Biochemist: What is the target, and where is the site?

Structural biologist: It is the UPF0342 protein GX348_00890 from Negativicutes. The site spans several helices, a connecting loop and the C-terminal tail. All structures and binding effects here come from computation rather than measurement.

Biochemist: The binder is an antibody Fv, and each chain is numbered sequentially.

Target: MNIYDKAHELAKALKSSDEYRSFLVAKQAIDNDEQAKKMVKDFILKQMEIEYEIMSGKPEDKAKSEQIQQMYDLIAYNAKARDFLQAHMRFQRIMADVYKIIGESVAEGLDLFAKE

Starting Fv: VH: EVQLVQSGAEVKKPGSSVKVSCKASGYIFFIADLSWVRQAPGQGLEWMGEIDHLLDTEYYAQKFQGRVTITADESTSTAYMELSSLRSEDTAVYYCARYRFPQAYALWYWGQGTLVTVSS VL: NFMLTQPHSVSESPGKTVTISCTRSSGNIKFDDIQWYQQRPGSAPTTVIYRYRTRPSGVPDRFSGSIDSSSNSASLTISGLKTEDEADYYCQSYDSFVRQLVFGGGTKLTVL

A model of the two together, with the target as the first chain:
């Protein structure tokens, strides 16, 4: 059994999942709504910025935390943006779990500088 | 402002069931998972289970599997925890708590707690 | 399934430094983030450290977190100890593969 055969099987399972199909449906529904797309894009970019800062060890930024909450509140009132964000989060949860399974399986080989 | 408001204290007899509610406000209910944690008098925190609103799935600690049922009603933004076959050892404060979205699996927002006393 | 082990109690004088350990029984401590909670009597816990070492806004900088991969442990360190720091402290992790939240047994900090 080679790793590329297994990777194709995983890819097939991901493509046929309800989470991916729901994400594609939500993407199609939002494609013609520039306001909804901007809301979701701005939220995702802010989320990535906050995650980068946490990974670099920075203390919590209260202003950014309040900003992302306000962005999320606005999304709550836009059905297309809300539905897209929900589908996006569901699919991202699955992808994160897959990456973690892979990463933990090979963690021994990556632990060259274990002491922090 | 995120708030979790729980139902009031209850006194129950052994063998009965209790259902504690947790009404969420100040955020969209499905954005973050909700956990239930209890604490017996003088004891530590004990995780009971959680509901994953995005996947509509519940996960339970092994100790409570078969006795605990966690449910939610998105239309009222309310989660419920029901513990059956109560024993005196189930006397505790029961908390609902929400993870901090999007930063971590840290229980950040806690309800005020619900005291459940099991006595004959 | 893994367990998190804490000392039952620690004590130290005001102004000194205390360290509370949290040892993971199996799997690498780096796989799943460590949170720390402070709980005073009659109150719900509050987060003082998350993701090993990040402080929420409003938590004093005398609270810090660290990990030691060789002992498979995390630590909460409180310097400049104040009487108001007297509380129970819990570490916590989350095993996302089996969707299980794990608390440490808790440590009672006494400030004498």
């Amino acid at each position: 059994m080679n790793i590329y055969d297994k990777a194709h099987e995983l890819a097939k399972a991901l493509k046929s999942s309800d989470e991916y199909r729901s994400f594609l449906v939500a993407k199609q529904a939002i494609d013609n709504d520039e306001q909804a797309k901007k809301m979701v894009k701005d939220f995702i970019l802010k989320q990535m910025e906050i995650e980068y800062e946490i990974m670099s060890g920075k203390p919590e930024d209260k202003a950014k935390s309040e900003q992302i909450q306000q962005m999320y509140d606005l999304i709550a009132y836009n059905a297309k943006a809300r539905d897209f964000l929900q589908a996006h989060m569901r699919f991202q949860r699955i992808m994160a779990d897959v990456y973690k399974i892979i990463g933990e399986s090979v963690a021994e080989g990556l632990d060259l500088f274990a002491k922090e | 402002e995120v708030q979790l408001v729980q139902s009031g204290a209850e006194v129950k007899k052994p063998g009965s069931s209790v259902k504690v509610s947790c009404k969420a406000s100040g955020y969209i209910f499905f954005i973050a998972d909700l956990s239930w944690v209890r604490q017996a008098p003088g004891q530590g925190l004990e995780w009971m289970g959680e509901i994953d609103h995005l996947l509509d799935t519940e996960y339970y600690a092994q100790k409570f599997q078969g006795r605990v049922t966690i449910t939610a009603d998105e239309s009222t933004s309310t989660a419920y925890m029901e513990l059956s076959s109560l024993r005196s050892e189930d006397t505790a404060v029961y908390y609902c708590a929400r993870y901090r979205f999007p930063q971590a699996y840290a229980l950040w927002y806690w309800g005020q707690g619900t005291l459940v006393t099991v006595s004959s | 399934n893994f367990m998190l082990t804490q000392p039952h109690s620690v004590s130290e004088s005001p102004g000194k430094t205390v360290t509370i350990s949290c040892t993971r029984s199996s799997g690498n401590i780096k796989f799943d983030d460590i949170q720390w909670y402070q709980q005073r009597p009659g109150s719900a816990p509050t987060t003082v450290i998350y993701r090993y070492r990040t402080r929420p806004s409003g938590v004093p900088d005398r609270f810090s977190g660290s990990i030691d991969s060789s002992s498979n442990s995390a630590s909460l360190t409180i310097s400049g100890l104040k009487t108001e720091d007297e509380a129970d402290y819990y570490c916590q992790s989350y095993d996302s593969f089996v969707r299980q939240l794990v608390f440490g047994g808790g440590t009672k900090l006494t400030v004498l």

What does VH H53Y+L54D do?

Structural biologist: VH His53 has no stable contact, while Leu54 rests against target Gln86, Met89 and Arg90. The pair is predicted to be neutral, so the parent, our best design so far, stays. The pose shifts, Tyr53 remains unengaged, and Asp54 forms a salt bridge with Arg90, perhaps offsetting the lost packing.

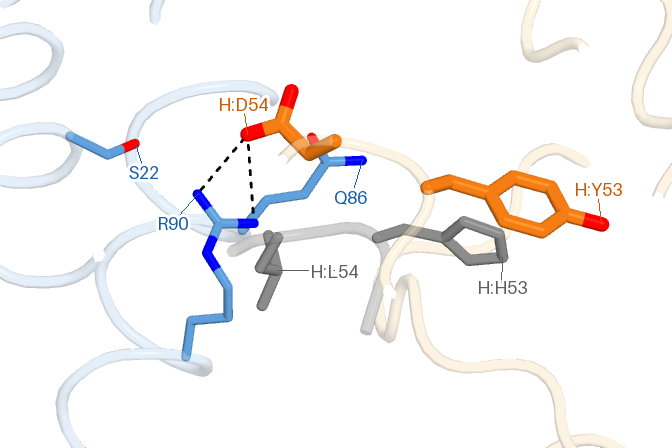
VH H53Y+L54D near target Gln86 and Arg90, with the old binder overlaid on the new pose, old side chains gray, new ones orange and target residues blue. In every panel, a dashed line is a polar contact in that particular model; only those that persist from model to model count as bonds in the text.

Biochemist: And VH I28T+Y105R?

Structural biologist: VH Ile28 lies against target Tyr72 and Ala76, and Tyr105 grazes Arg93. This design comes out behind in the prediction. No reliable pose emerges, so contacts cannot explain why.

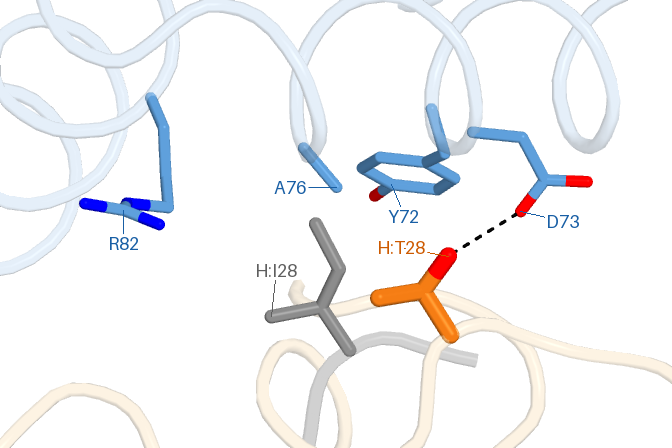
VH I28T near target Tyr72 and Ala76.

Biochemist: What about VL F31V+Y50R?

Structural biologist: VL Phe31 contacts target Glu104 and Ala107 and has a backbone hydrogen bond to Lys100; framework Tyr50 meets target Ile54. The pair is predicted to diminish binding. The pose is uncertain, so lost aromatic packing is only a possible reason.

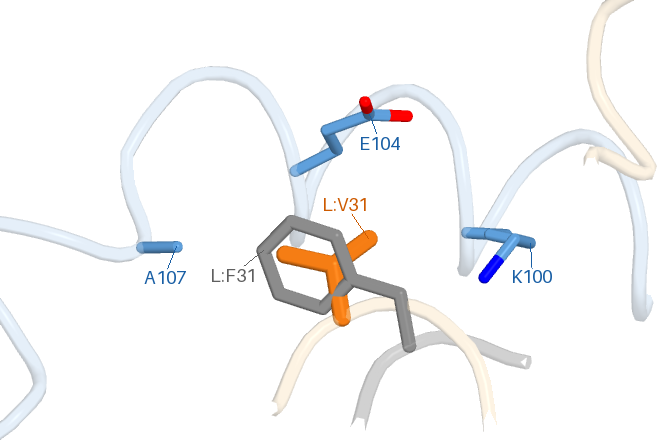
VL F31V near target Lys100, Glu104 and Ala107.

Biochemist: How does VH Y105F + VL R55S fare?

Structural biologist: VH Tyr105 only brushes target Arg93, as VL Arg55 does Pro59 and Glu60. The prediction is level, and the parent stays. Phe105 finds no lasting partner, while Ser55 bonds to Glu60 backbone to backbone. Neither old side chain seems essential here.

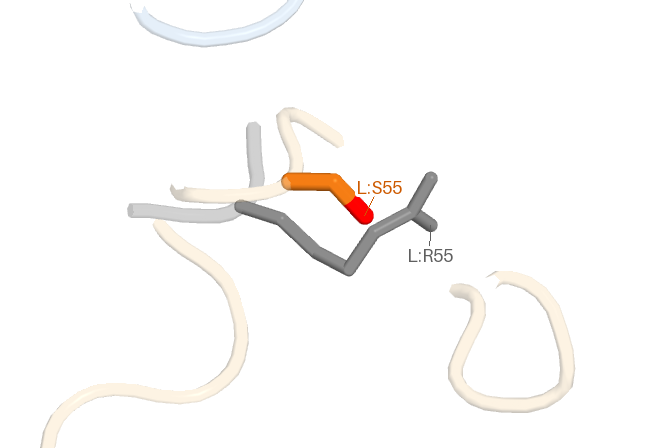
VL R55S, with no target residue near enough to draw.

Biochemist: And VH I31F+L55F?

Structural biologist: VH Ile31 sits against target Tyr72 and Met89, and Leu55 hardly reaches Glu19. The modelled interface improves, making this the parent. Phe31 adds target Phe43 and Leu85 to its contacts, and Phe55 lies against Arg90 and Arg93. Either ring may help by burying more surface.

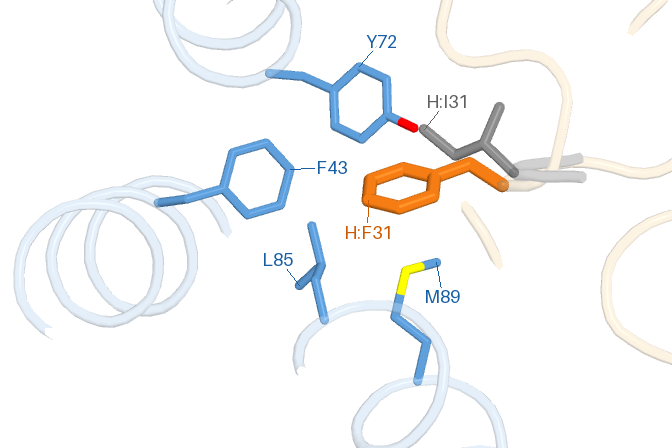
VH I31F with target Phe43, Tyr72, Leu85 and Met89.

Biochemist: What happens with VH F30L+F55D?

Structural biologist: VH Phe30 touches target Tyr72, Arg82 and Gln86, while Phe55 covers Arg90 and Arg93. The pair is predicted to boost binding and is kept. In a shifted pose, Leu30 only skims Arg82 and Gln86, and Asp55 makes a salt bridge with Arg93. An acid plausibly suits this basic patch, though the two changes cannot be separated.

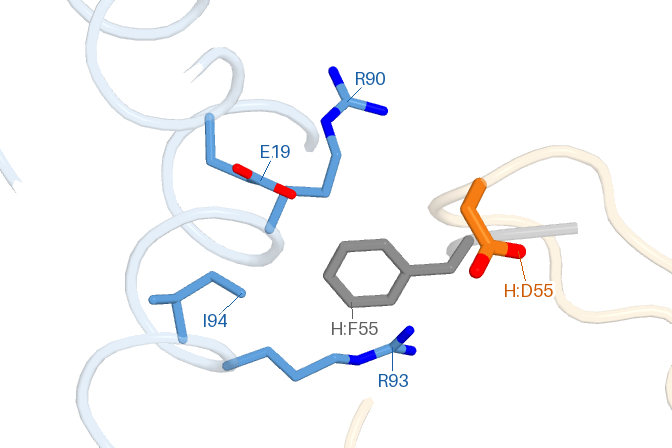
VH F55D near target Arg90 and Arg93.

Biochemist: And VL D32S?

Structural biologist: VL Asp32 pairs with target Lys100, although it also sits near the like-charged Glu104. The change is predicted to be strongly deleterious, and no dependable pose remains. Serine cannot make the salt bridge, which probably matters more than relieving any repulsion.

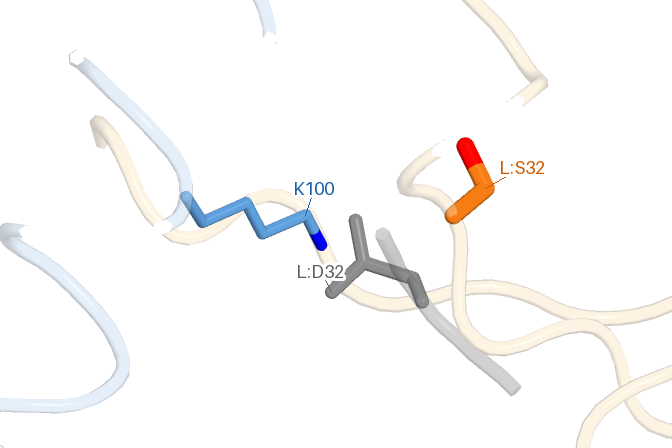
VL D32S beside target Lys100.

Biochemist: What of VL T54D?

Structural biologist: VL Thr54 lightly touches target Ile54 and Glu60. The modelled interface deteriorates sharply. Asp54 just reaches target Gly57, the pose moves, and VL Lys30 loses its hydrogen bond to the target's Phe113 backbone. Repulsion from Glu60 is conceivable, but the contacts do not explain so large an effect.

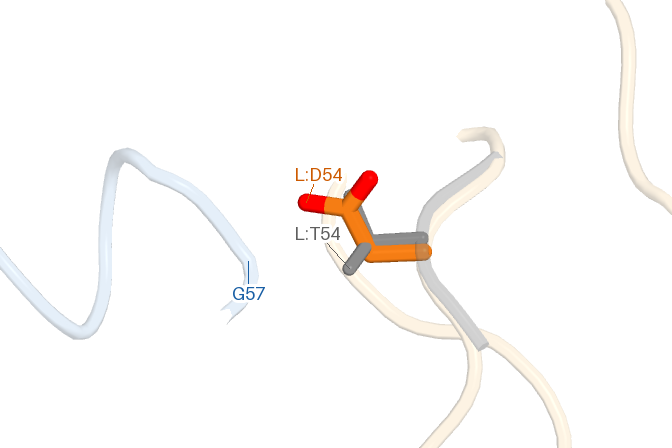
VL T54D near target Gly57, with the old binder overlaid on the new pose.

Biochemist: How about VH I28S?

Structural biologist: VH Ile28 now lies against target Asp73, Ala76 and Tyr77. Serine comes out ahead in the prediction and is carried forward. It merely grazes Ala76, so a small polar group may suit this edge beside an acid. The earlier threonine came with Y105R on another parent, so it is no clean comparison.

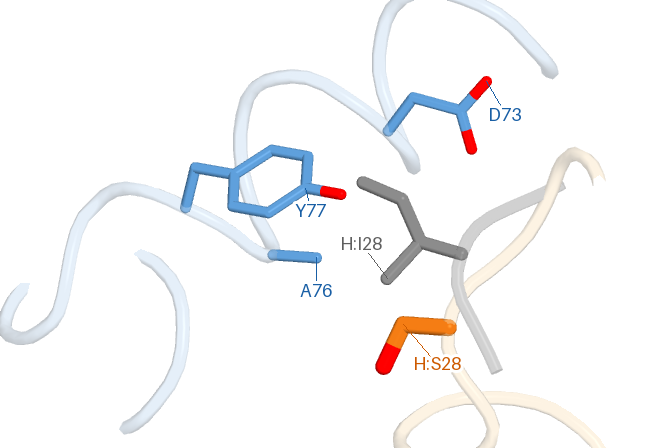
VH I28S with target Asp73, Ala76 and Tyr77.

Biochemist: And VH F31N+F101P?

Structural biologist: VH Phe31 contacts target Tyr72, Ala76, Arg82 and Leu85; Phe101 contacts Ile68 and Tyr72. The pair is predicted to be beneficial, giving a new parent. Asn31 and Pro101 both meet Tyr72. VH Pro102 trades target Met89 for Phe43 and Ile68, and VH Tyr105 gains Ile54. Proline may reshape CDR-H3 favorably, but neither change is isolated.

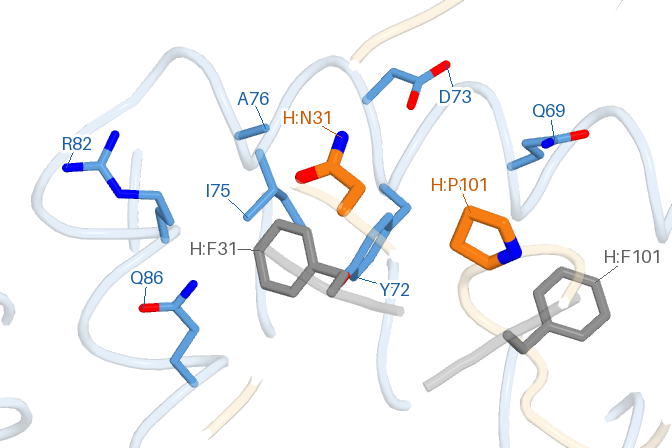
VH F31N+F101P near target Gln69, Tyr72, Ala76 and Arg82.

Biochemist: What does VL S57E+S96K do?

Structural biologist: VL Ser57 has a backbone hydrogen bond to target Glu60 and touches Lys62; Ser96 hydrogen-bonds to Asp97. The design falls far behind in the prediction, with no trustworthy pose. Long charged side chains may not fit at one or both positions.

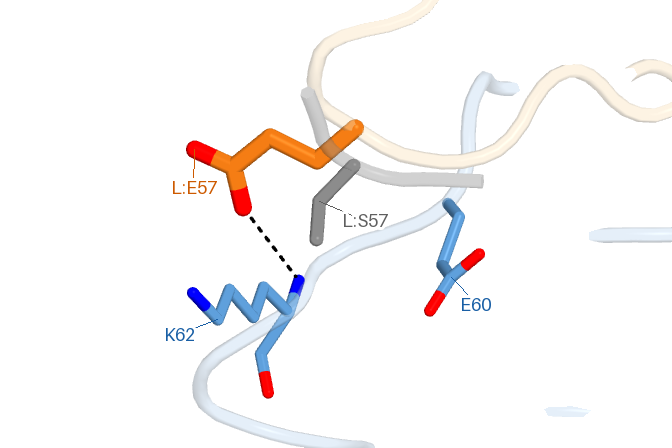
VL S57E near target Glu60 and Lys62.

Biochemist: And VL R99K?

Structural biologist: VL Arg99 lies against target Arg93 despite their shared charge. Lysine is predicted to be neutral and is not kept. It still places a positive charge near Arg93, which may be why little changes.

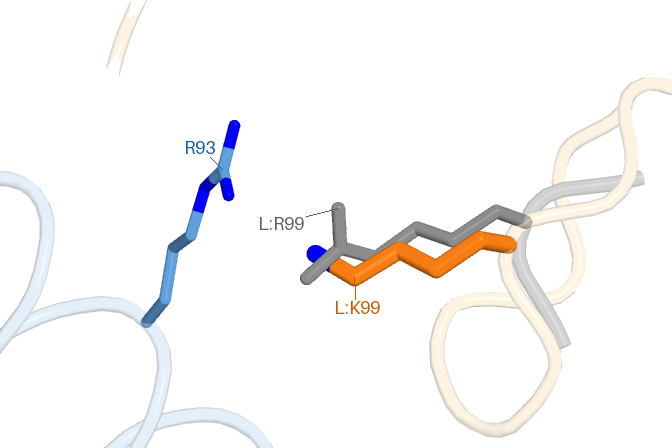
VL R99K beside target Arg93.

Biochemist: What about VL F31I+R53K?

Structural biologist: VL Phe31 spans target Lys100, Gly103, Glu104 and Ala107. VL Arg53 bonds to the target's Met55 backbone, touches Gly57 and pairs with Glu116. Together the changes are predicted to diminish binding greatly. Ile31 retains only Lys100 and Glu104, and Lys53 only Glu116. The ring's breadth, arginine's hydrogen bonding, or both probably matter.

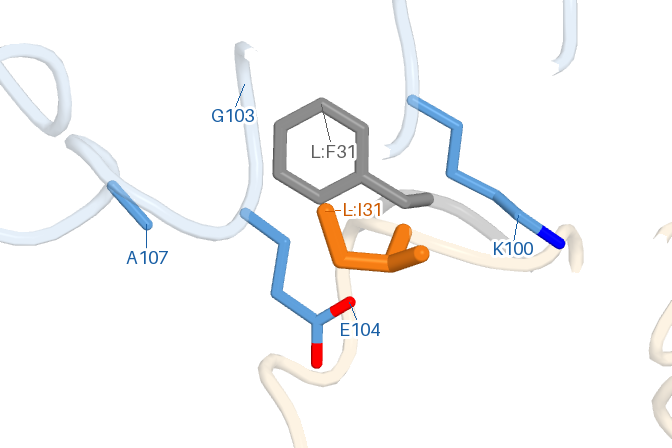
VL F31I with target Lys100, Gly103, Glu104 and Ala107.

Biochemist: How does VH D52Y fare?

Structural biologist: VH Asp52 forms a salt bridge with target Arg93. With tyrosine, the modelled interface deteriorates severely. Tyr52 scarcely contacts target Met89, VH Asp55 also loses Arg93, and VH Leu54 leaves Met89 and Arg90. Replacing the charge with bulk seems to unsettle the whole loop.

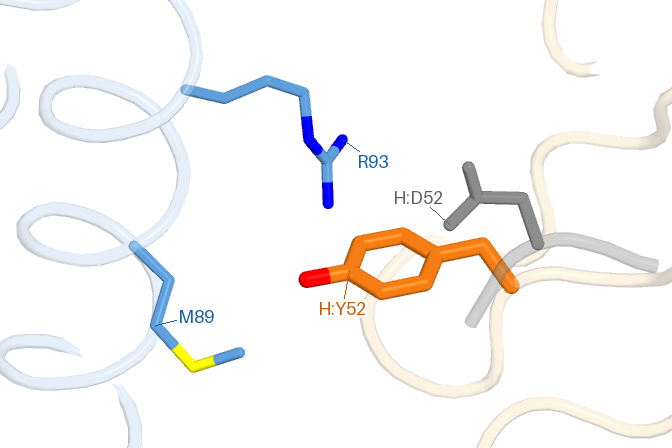
VH D52Y near target Met89 and Arg93.

Biochemist: And VH D52L + VL F31Y?

Structural biologist: VH Asp52 again starts paired with target Arg93, and VL Phe31 covers the helix from Lys100 to Ala107. This comes out behind in the prediction. Leu52 only brushes Arg93, VH Asp55 loses its bridge too, and Tyr31 gives up Lys100. The missing acid is a likely cause, given D52Y, though Tyr31 may contribute.

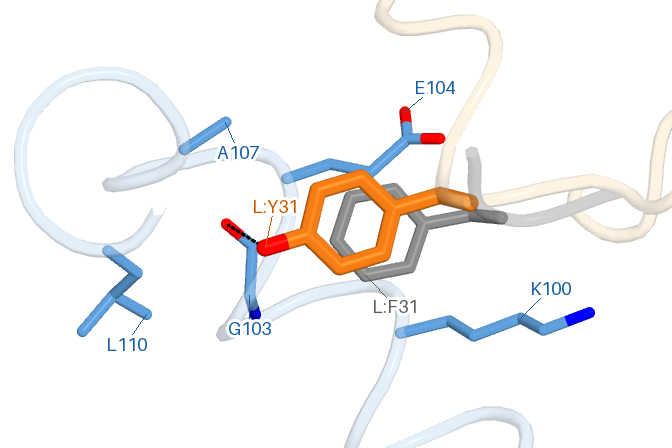
VL F31Y with target Lys100, Gly103, Glu104 and Ala107.

Biochemist: Which design is best overall?

Structural biologist: The one carrying VH I28S+F30L+I31N+L55D+F101P relative to the start, with VL unchanged. It comes out far ahead of the start in the prediction, with a confidently modelled interface.

Its sequence: VH: EVQLVQSGAEVKKPGSSVKVSCKASGYSFLNADLSWVRQAPGQGLEWMGEIDHLDDTEYYAQKFQGRVTITADESTSTAYMELSSLRSEDTAVYYCARYRPPQAYALWYWGQGTLVTVSS VL: NFMLTQPHSVSESPGKTVTISCTRSSGNIKFDDIQWYQQRPGSAPTTVIYRYRTRPSGVPDRFSGSIDSSSNSASLTISGLKTEDEADYYCQSYDSFVRQLVFGGGTKLTVL

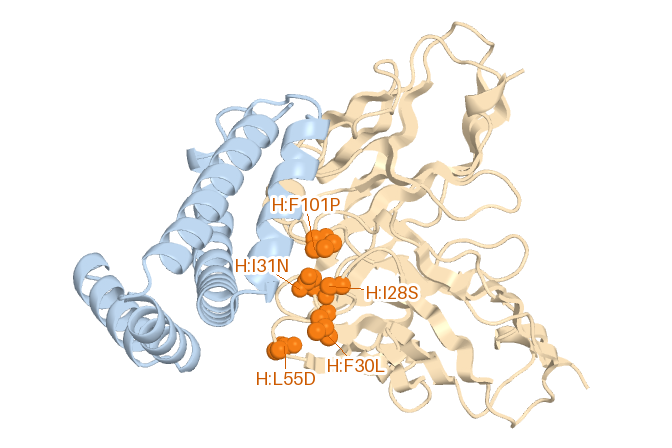
The final complex, with the target pale blue, the binder pale orange and side chains that differ from the start as orange spheres.

Biochemist: So what does this target want from a binder?

Structural biologist: The predictions favor acids facing its basic residues: VH Asp52 and Asp55 at Arg93, and VL Asp32 at Lys100. Single changes support Asp52 and Asp32 most directly. The target's acids are met by bases, with VL Lys30 at Asp111 and Glu116, VL Arg51 at Glu51, VL Arg53 at Glu116, and VH Arg100 at Glu60.

For packing, the favored design places VL Phe31 over target Gly103 and Ala107, VH Leu54 against Met89 and Arg90, and compact VH Asn31, Pro101 and Pro102 around Tyr72, with a small serine at VH 28.

The predictions disfavor removing the acids at VH 52 or VL 32, or adding one at VL 54. Less certainly, since these changes come in pairs, they disfavor replacing VL Phe31 or putting long charged side chains at VL 57 and 96.